An arginine projects from one helix of the target, a DUF1311 domain-containing protein from Rhodobacterales, and meets all three heavy-chain binding loops of an antibody Fv.

Target sequence: MTQSAMNACAHEAWVKADEDLNDTYAWAMDRANSMSEETAEALRTAQRAWIPYRDAACEAEGILFEGGSIQPLIVYTCLEHLTRQRTEEMRAVYEMN

Starting Fv: VH: QVQLQQSGAELVKPGASVKISCKASGVTFDDDFYNWVKQRPGKGLEWIGQIDPDTGKANYNGKFKGKATLTADKSSSTAYMQLSSLSSEDSAVYFCARNYIFFATSKKFYWGQGTSVTVSS VL: DIQMTQTTSSLSASLGDRVTISCRASQDIFRYLNWYQQKPDGTVKLLIYYTDYLSSGVPSRFSGSGSGTDYSLTISNLEQEDIATYFCQQHFLTPFTFGGGTKLEIK

In silico complex, binder last:
Amino acid sequence: MTQSAMNACAHEAWVKADEDLNDTYAWAMDRANSMSEETAEALRTAQRAWIPYRDAACEAEGILFEGGSIQPLIVYTCLEHLTRQRTEEMRAVYEMN
Amino acid sequence: QVQLQQSGAELVKPGASVKISCKASGVTFDDDFYNWVKQRPGKGLEWIGQIDPDTGKANYNGKFKGKATLTADKSSSTAYMQLSSLSSEDSAVYFCARNYIFFATSKKFYWGQGTSVTVSS
Amino acid sequence: DIQMTQTTSSLSASLGDRVTISCRASQDIFRYLNWYQQKPDGTVKLLIYYTDYLSSGVPSRFSGSGSGTDYSLTISNLEQEDIATYFCQQHFLTPFTFGGGTKLEIK
């Protein structure tokens, strides 16, 4: 598998993770809204704060490989990982009984 | 139901400025970027720029820097575009379009009805 | 800037036909490609996002495909309501750019 093909596969994996996170966010927001406006606003604020962190963290990882053909692979893998981790965290918080 | 309601048609003179509005309802205004798109007959569609209504930060197509100024008012859930130093080339239909901030890999535009701007002397 | 090209500006077809509208990007856009429909009254709606995902409420007779620089929209079983102009749009890099549009007419 070429570097270009690996980069493309990693990008597709991030796309799928992003879809899953947004499905989870919609579900979590619905649940949070049924609890209170304050609960829903807190989740929205957290998610807005998480987005620039994700981008900056993965850019920082990518810079370790600046100029190399592997740099996109590092960035996309980081983005996928953080996105799947955020999905798990959010599900755990809003599934509680 | 989500709706973007744009201000009405404008007839303006060359050299003037115009400010058009895009009011959102049925959504959390701060969860979307607000985009503006120009449509002239025969020239297709041109993306002008977008604004994050929470931060007030705008990102412009370089072709429209100095021509367009994007603003947003959270209290009225309204995005604005001001066009300056109008000329006949600015006569067009201008659309606002929103896309969800939290969806990183797809910029799905949901469009307003458009605002016709006619520049004539 | 990424140039988006729809070489067919006008297309005439019969009800029930299968039509394919092409869109080419000047560089790889990694499937960041949406399709929009503009009805004769000027209203614009999203049909397809990220190359091949159907937007909510869009009939399954619409489909998208492609990768790299070459993308297409297919309409199967053409209906009267499909009279419109179809635009592709890339959102890989700003400025976001659109194809020139393909006007679909029913003969």

That arginine is Arg48, and it shares a helical surface with Arg44, Tyr25, Asp18, Trp14 and His11. Antibody residues are marked heavy or light, and all others belong to the target. Numbering runs sequentially along each chain, following no antibody scheme. Every structure and outcome here is a computed view of the interface, not a laboratory measurement. Each variant is built on the best design so far, initially the starting Fv.

## Variant 1

Light Asp52, in CDR-L2, has no lasting contact with the target. With light D52S, is binding tightened or loosened?

Prediction: Seemingly neither. Serine also stays clear of the target, so the lost charge probably matters little. The swap is not kept.

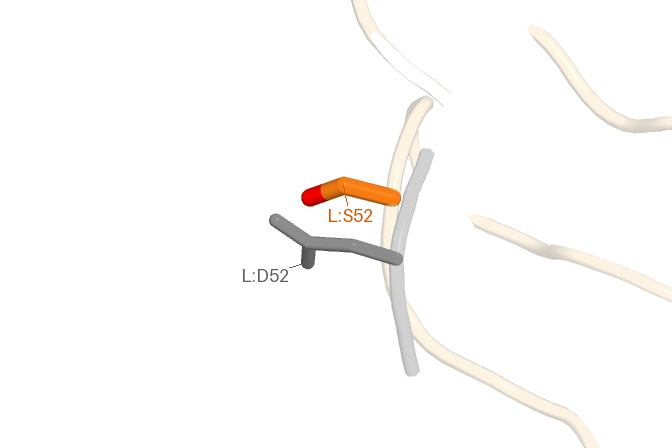
Light D52S, with the old side chain gray and the new one orange; target residues, blue in close-ups, are too distant to appear. Here and below, any dashes link polar atoms that lie close in one sampled model; the text counts only contacts that most of the models share.

## Variant 2

Heavy Thr105, in CDR-H3, rests against Trp14, Val15 and Asp18, hydrogen-bonding to Asp18 through both backbone and side chain. Light Tyr32 packs against His11 and hydrogen-bonds to it. Following heavy T105H + light Y32L, how does the binder compare with the best design so far?

Prediction: It is expected to bind worse and is set aside. Its position on the target is uncertain. Both swaps remove a hydrogen-bonding hydroxyl, and either could be responsible.

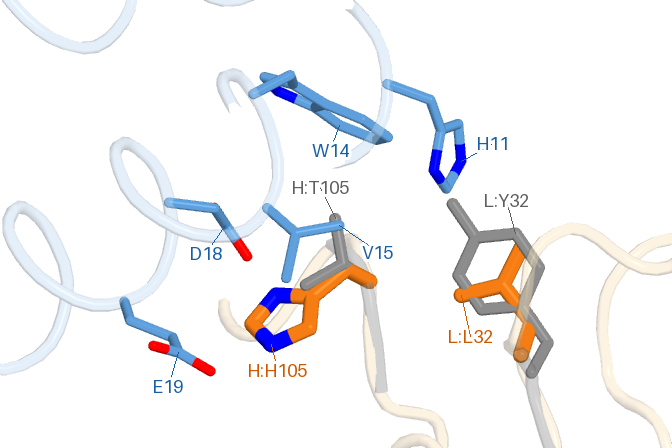
Heavy T105H + light Y32L, with target His11, Trp14, Val15, Asp18 and Glu19.

## Variant 3

Salt bridges join heavy Asp30 to Arg44, heavy Asp54 to Arg48, and light Arg31 to Glu12, while heavy Thr105 holds Asp18. Is the heavy D30L + D54E + T105S + light R31Y variant a tighter or a looser binder?

Prediction: Looser, as modelled, and it is dropped. No reliable placement emerges to show which of the four swaps does the harm.

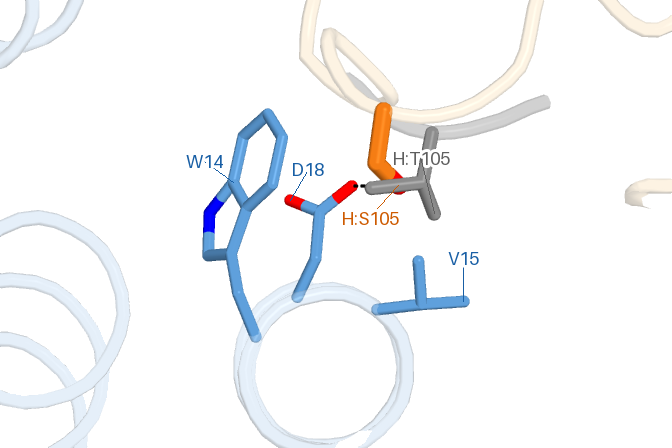
Heavy T105S, with target Trp14, Val15 and Asp18.

## Variant 4

Light Arg31, in CDR-L1, pairs its positive charge with Glu12. True or false: light R31Y alone would outperform the best design so far.

Prediction: False, it is expected to underperform and is not kept. The new contacts are uncertain, but neutral tyrosine cannot form the salt bridge, which may matter in the starting interface.

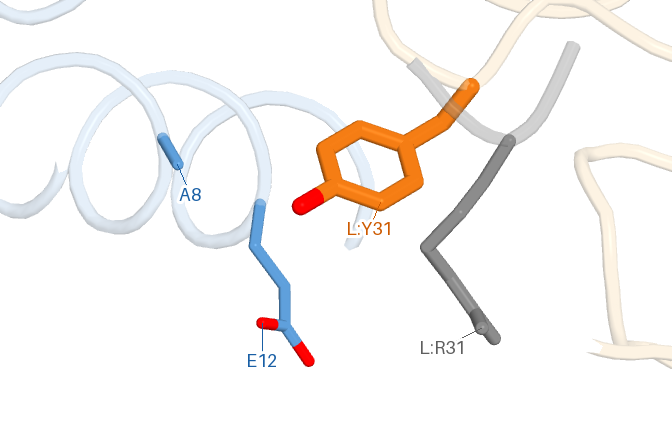
Light R31Y, with target Ala8 and Glu12.

## Variant 5

Heavy Thr105 offers Asp18 a hydroxyl while nestling against Trp14 and Val15. With heavy T105S alone, is binding tightened or loosened?

Prediction: Greatly loosened, by the look of the model, so threonine stays. The complex has no dependable geometry. Serine keeps the hydroxyl but lacks the methyl group, suggesting that this design relies on the methyl for packing or loop shape.

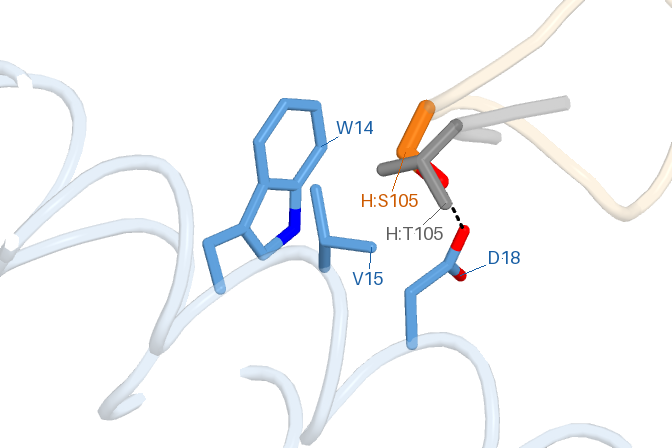
Heavy T105S beside target Trp14, Val15 and Asp18.

## Variant 6

Heavy Thr55, in CDR-H2, grazes Arg48, and heavy Thr105 hydrogen-bonds to Asp18. Following heavy T55G + T105I, how does binding compare?

Prediction: It is computed to be far worse, with no clear placement, and both swaps are discarded. Isoleucine keeps threonine's branching but offers Asp18 no hydroxyl, a plausible cost, though glycine may also unsettle CDR-H2.

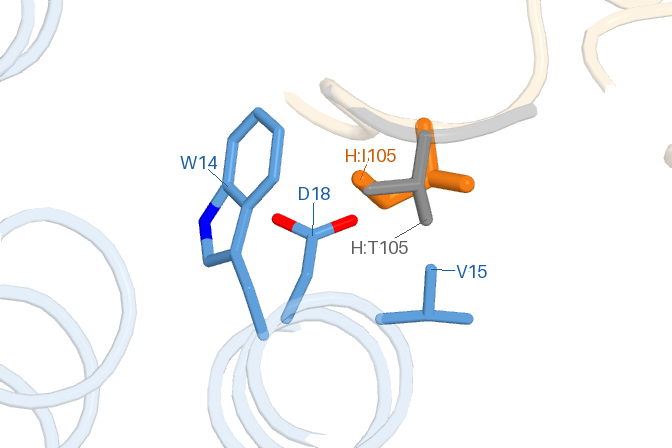
Heavy T105I, with target Trp14, Val15 and Asp18.

## Variant 7

Heavy Asp31 forms a salt bridge with Arg44. Light Tyr50, in CDR-L2, lies across His11, Glu12 and Val15 and hydrogen-bonds to Glu12. Is heavy D31M + light Y50L a tighter or a looser binder than the best design so far?

Prediction: Much looser in the model, and it is rejected. Its contacts cannot be trusted, but neither nonpolar replacement can reproduce the original polar interaction, which may explain the drop.

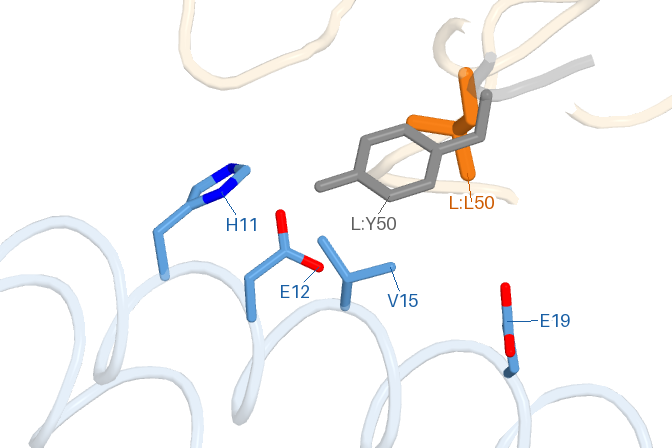
Light Y50L, with target His11, Glu12, Val15 and Glu19.

## Variant 8

Heavy Asp30 and heavy Asp54 pair with Arg44 and Arg48, respectively. Heavy Tyr100 leans on Tyr25, and heavy Ile101 brushes Arg48 and Ile51. True or false: heavy D30T + D54S + Y100F + I101S would outperform the best design so far.

Prediction: False, it is expected to underperform badly and is dropped. No convincing arrangement emerges. Small polar side chains may give up two salt bridges without supplying packing in return, although no swap is isolated.

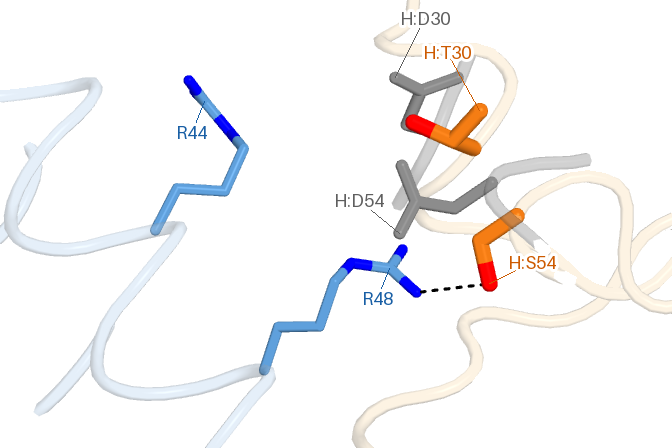
Heavy D30T + D54S, with target Arg44 and Arg48.

## Variant 9

Heavy Asp30, in CDR-H1, packs and pairs with Arg44, and makes a backbone hydrogen bond to Arg48. With heavy D30L alone, is binding tightened or loosened?

Prediction: Tightened, by the look of the model, making this the best design so far. Leucine loses the salt bridge but keeps the packing and backbone bond. Heavy Asp31 gains packing and a hydrogen bond with Tyr25, and heavy Tyr100 now rests on Asn22. Since heavy Asp31 already answers the charge of Arg44, a nonpolar neighbour for the arginine's hydrocarbon stem may serve better than a second acid.

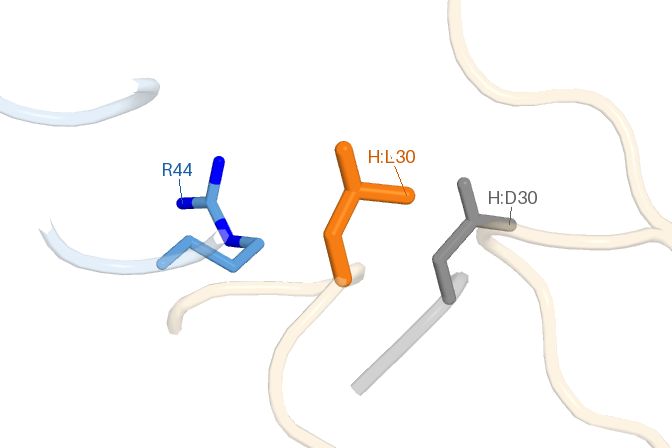
Heavy D30L, with target Arg44.

## Variant 10

Heavy Asp31 now engages both Tyr25 and Arg44, while light Tyr50 covers His11 and Val15 and hydrogen-bonds to His11. Following heavy D31S + light Y50F, how does the binder compare?

Prediction: It is expected to bind far worse and is not kept. Where it would sit is unclear. Preserving the aromatic ring is not enough here, which points to the lost carboxylate, the lost tyrosine hydroxyl, or both.

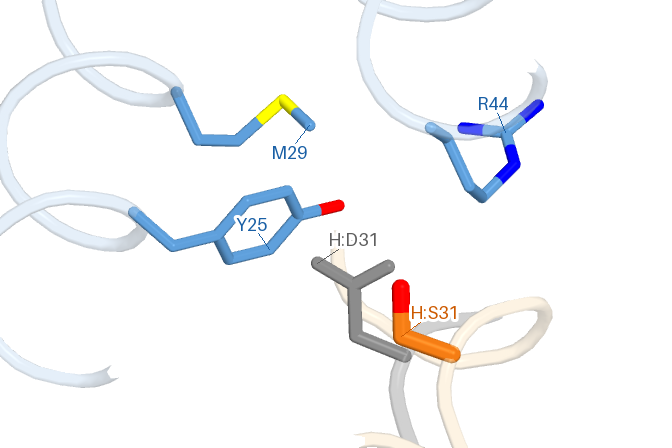
Heavy D31S, with target Tyr25, Met29 and Arg44.

## Variant 11

Heavy Thr28 skims Met29 and Arg44, and heavy Leu30 lies against Arg44. Is the heavy T28N + L30A variant a tighter or a looser binder?

Prediction: Looser, as computed, so neither swap stays. Heavy Asn28 hydrogen-bonds to Asn33, and heavy Ala30 retains contact with Arg44 and the backbone bond to Arg48. These contacts do not explain the loss, though alanine may cover less of the arginine than leucine does.

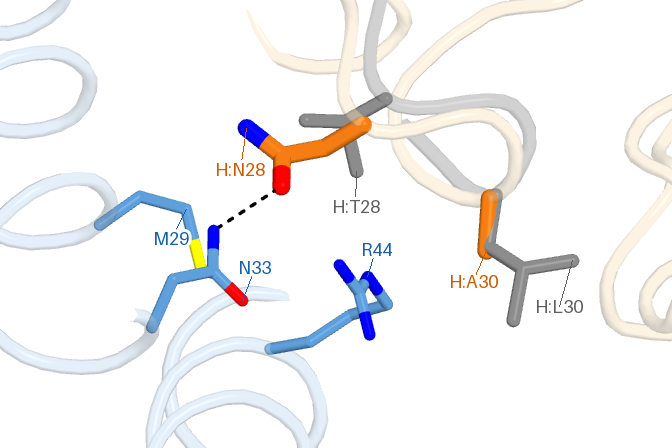
Heavy T28N + L30A, with target Met29, Asn33 and Arg44.

## Variant 12

In CDR-H2, heavy Pro53 makes no steady contact and heavy Asp54 pairs with Arg48. Heavy Phe103 rests on Asp18, Glu19 and Asn22, and light Arg31 pairs with Glu12. True or false: heavy P53G + D54Y + F103S + light R31Y would outperform the best design so far.

Prediction: True, it is expected to bind better, and all four swaps are carried forward. Heavy Tyr54 packs against Arg44 and Arg48 and hydrogen-bonds to Glu41. Heavy Ser103 and light Tyr31 only graze the target, and heavy Phe102 loses its backbone bond to Asn22.

Aromatic rings pack well against arginine, so heavy Tyr54 may repay the two lost salt bridges, but the credit belongs to the group. Light R31Y, unfavorable alone in the starting design, is accommodated in this company.

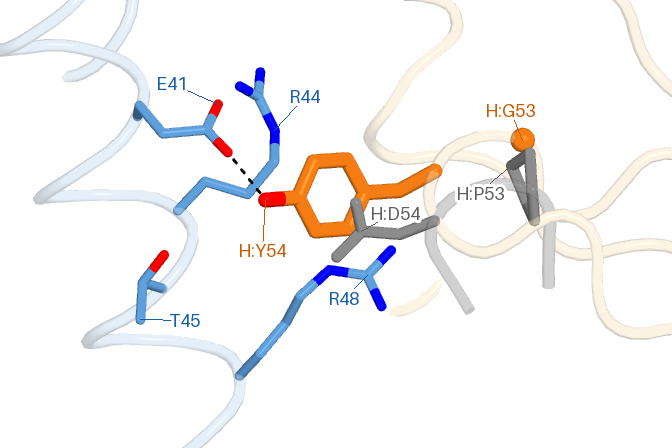
Heavy P53G + D54Y, with target Glu41, Arg44, Thr45 and Arg48.

## Variant 13

Heavy Leu30 meets Arg44, heavy Ser103 brushes Asp18 and Asn22, heavy Thr105 bonds to Asp18, and light Tyr50 bonds to His11. With heavy L30I + S103G + T105L + light Y50W, is binding tightened or loosened?

Prediction: Sharply loosened, by the look of the model, and the variant is discarded. Heavy Ile30 keeps leucine's contacts and heavy Gly103 remains peripheral, but heavy Leu105 scarcely reaches Asp18. Light Trp50 lies against His11 and Trp14 without a hydrogen bond. Bonds from heavy Asp31 to Tyr25 and light Tyr49 to Glu19 also vanish. The lost hydrogen bonds probably outweigh new light-chain packing against Tyr76 and Glu12.

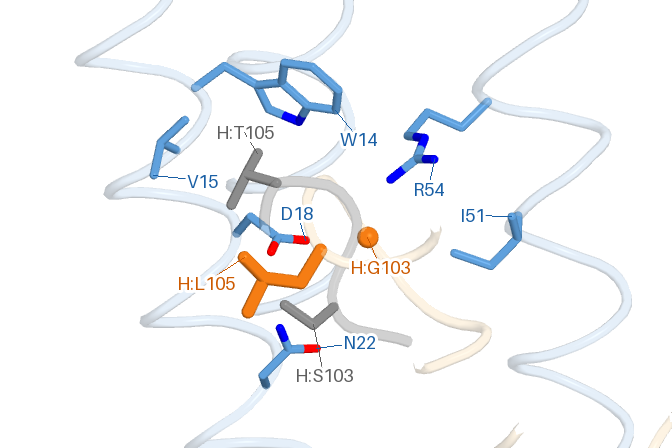
Heavy S103G + T105L, with target Trp14, Val15, Asp18, Asn22, Ile51 and Arg54.

## Variant 14

Heavy Ile101 grazes Arg48, and heavy Thr105 contacts Trp14, Val15 and Asp18. Light Tyr32 now only skims His11 and Trp14, while light Tyr53 rests on Val15. Following heavy I101V + T105S + light Y32A + Y53N, how does the binder compare?

Prediction: It is expected to bind comparably and is not adopted. Heavy Val101 packs against Arg48, and heavy Ser105 holds only Asp18, to which heavy Ala104 loses its backbone bond. The two light-chain replacements touch little or nothing. Light Tyr50 trades its His11 bond for packing against Trp14, and light Phe30 gains a backbone bond to Tyr76. Gains may offset losses, which would explain why heavy T105S is tolerated here, unlike in variant 5.

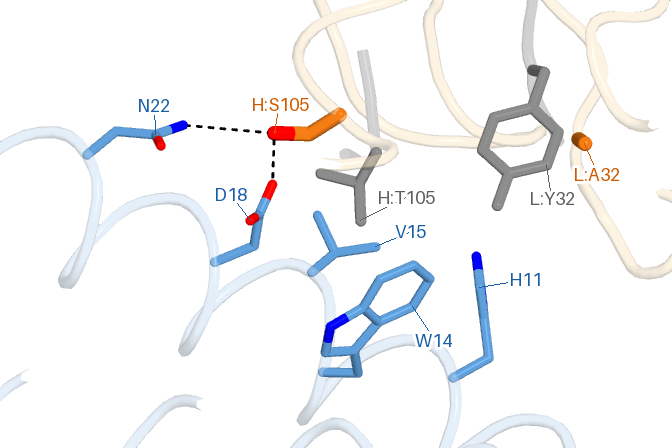
Heavy T105S + light Y32A, with target His11, Trp14, Val15, Asp18 and Asn22.

## Variant 15

In CDR-H3, heavy Tyr100 no longer has a steady target contact, and heavy Ile101 just reaches Arg48. Is heavy Y100N + I101V a tighter or a looser binder than the best design so far?

Prediction: Tighter, as modelled, and both swaps are kept. Heavy Asn100 and heavy Val101 merely brush Asn22 and Arg48, respectively, but heavy Lys108 gains a salt bridge with Glu19. The benefit may be indirect, with smaller side chains letting the loop settle differently.

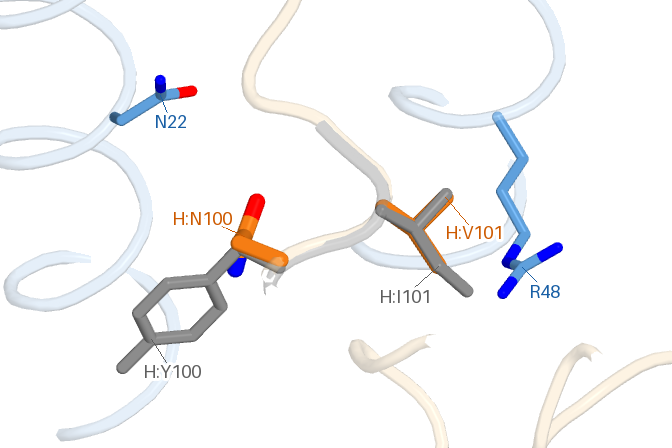
Heavy Y100N + I101V, with target Asn22 and Arg48.

## Variant 16

Heavy Thr28, in CDR-H1, makes glancing contact with Arg44. True or false: heavy T28D would outperform the best design so far.

Prediction: False, the two are expected to tie, and threonine stays. Aspartate forms a salt bridge with Arg44, but that arginine already has an acidic partner, and another may barely repay the cost of shedding water.

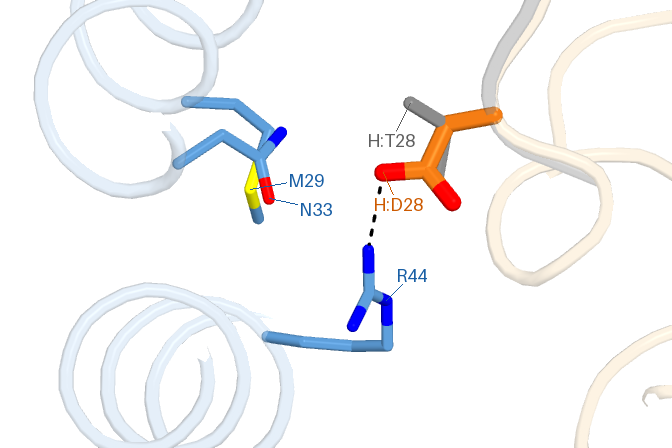
Heavy T28D, with target Met29, Asn33 and Arg44.

## Variant 17

Neither heavy Asp32, in CDR-H1, nor light His91, in CDR-L3, consistently touches the target. With heavy D32L + light H91F, is binding tightened or loosened?

Prediction: Loosened, by the look of the model, and the pair is dropped. The replacements make no steady contacts either, so the interface offers no explanation. One or both original residues may support loop shape.

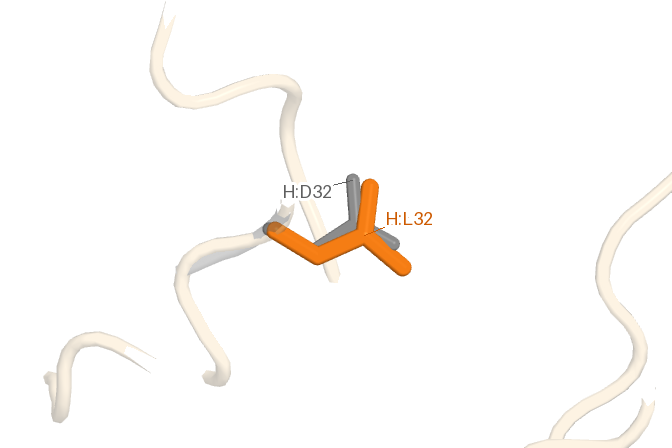
Heavy D32L, with no target residue near enough to draw.

## Variant 18

Light Leu33 has no regular contact with the target, while light Tyr53 skims Glu12, Val15 and Lys16. Following light L33V + Y53N, how does binding compare?

Prediction: It is computed to be comparable, and neither swap is retained. Neither new residue holds onto the target, suggesting that the tyrosine's glancing contacts contribute little.

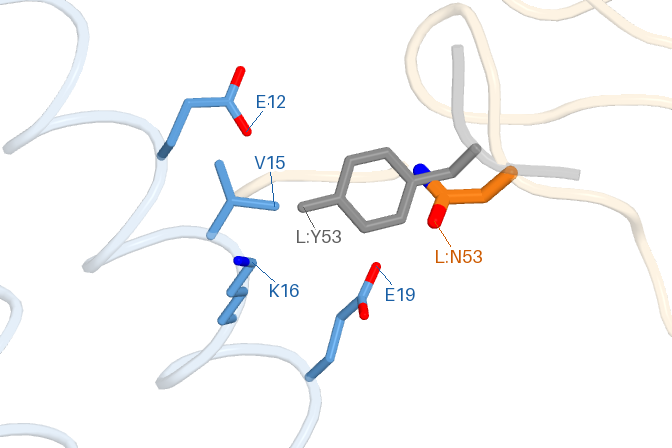
Light Y53N, with target Glu12, Val15, Lys16 and Glu19.

## What the target favors

The overall best is variant 15, predicted to bind far better than the starting Fv. It carries heavy D30L + P53G + D54Y + Y100N + I101V + F103S and light R31Y.

Final sequence: VH: QVQLQQSGAELVKPGASVKISCKASGVTFLDDFYNWVKQRPGKGLEWIGQIDGYTGKANYNGKFKGKATLTADKSSSTAYMQLSSLSSEDSAVYFCARNNVFSATSKKFYWGQGTSVTVSS VL: DIQMTQTTSSLSASLGDRVTISCRASQDIFYYLNWYQQKPDGTVKLLIYYTDYLSSGVPSRFSGSGSGTDYSLTISNLEQEDIATYFCQQHFLTPFTFGGGTKLEIK

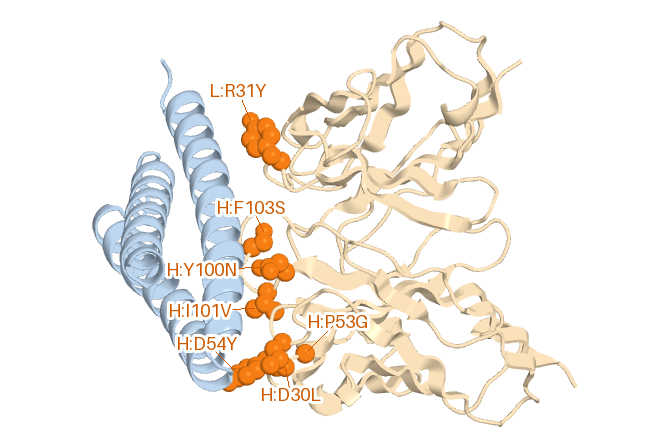
The final complex, with the target pale blue, the binder pale orange and side chains that differ from the start as orange spheres.

Around Arg44 and Arg48, the predictions favor a mixture of charge and packing. Heavy Asp31 and heavy Asp52 give each arginine one acidic partner, while nonpolar heavy Leu30 and aromatic heavy Tyr54 lie alongside. Heavy Phe102 spans Tyr25, Gln47, Arg48 and Ile51, though neither it nor heavy Asp52 is tested by a swap.

At Trp14, Val15 and Asp18, the predictions favor the small, branched, hydroxyl-bearing heavy Thr105, supported by the backbone of heavy Ala104. Tyrosines suit the neighbouring surface: light Tyr32 and light Tyr50 hydrogen-bond to His11, while light Tyr49 joins heavy Lys108 at Glu19. Smaller side chains are favored as a pair at heavy positions 100 and 101.

The predictions discourage bulkier residues at heavy 105 and replacing heavy Asp31 together with light Tyr50, although this evidence comes from combined swaps. Serine at heavy 105 is risky, another acid beside Arg44 brings no computed gain, and even residues outside the interface cannot be assumed free to change.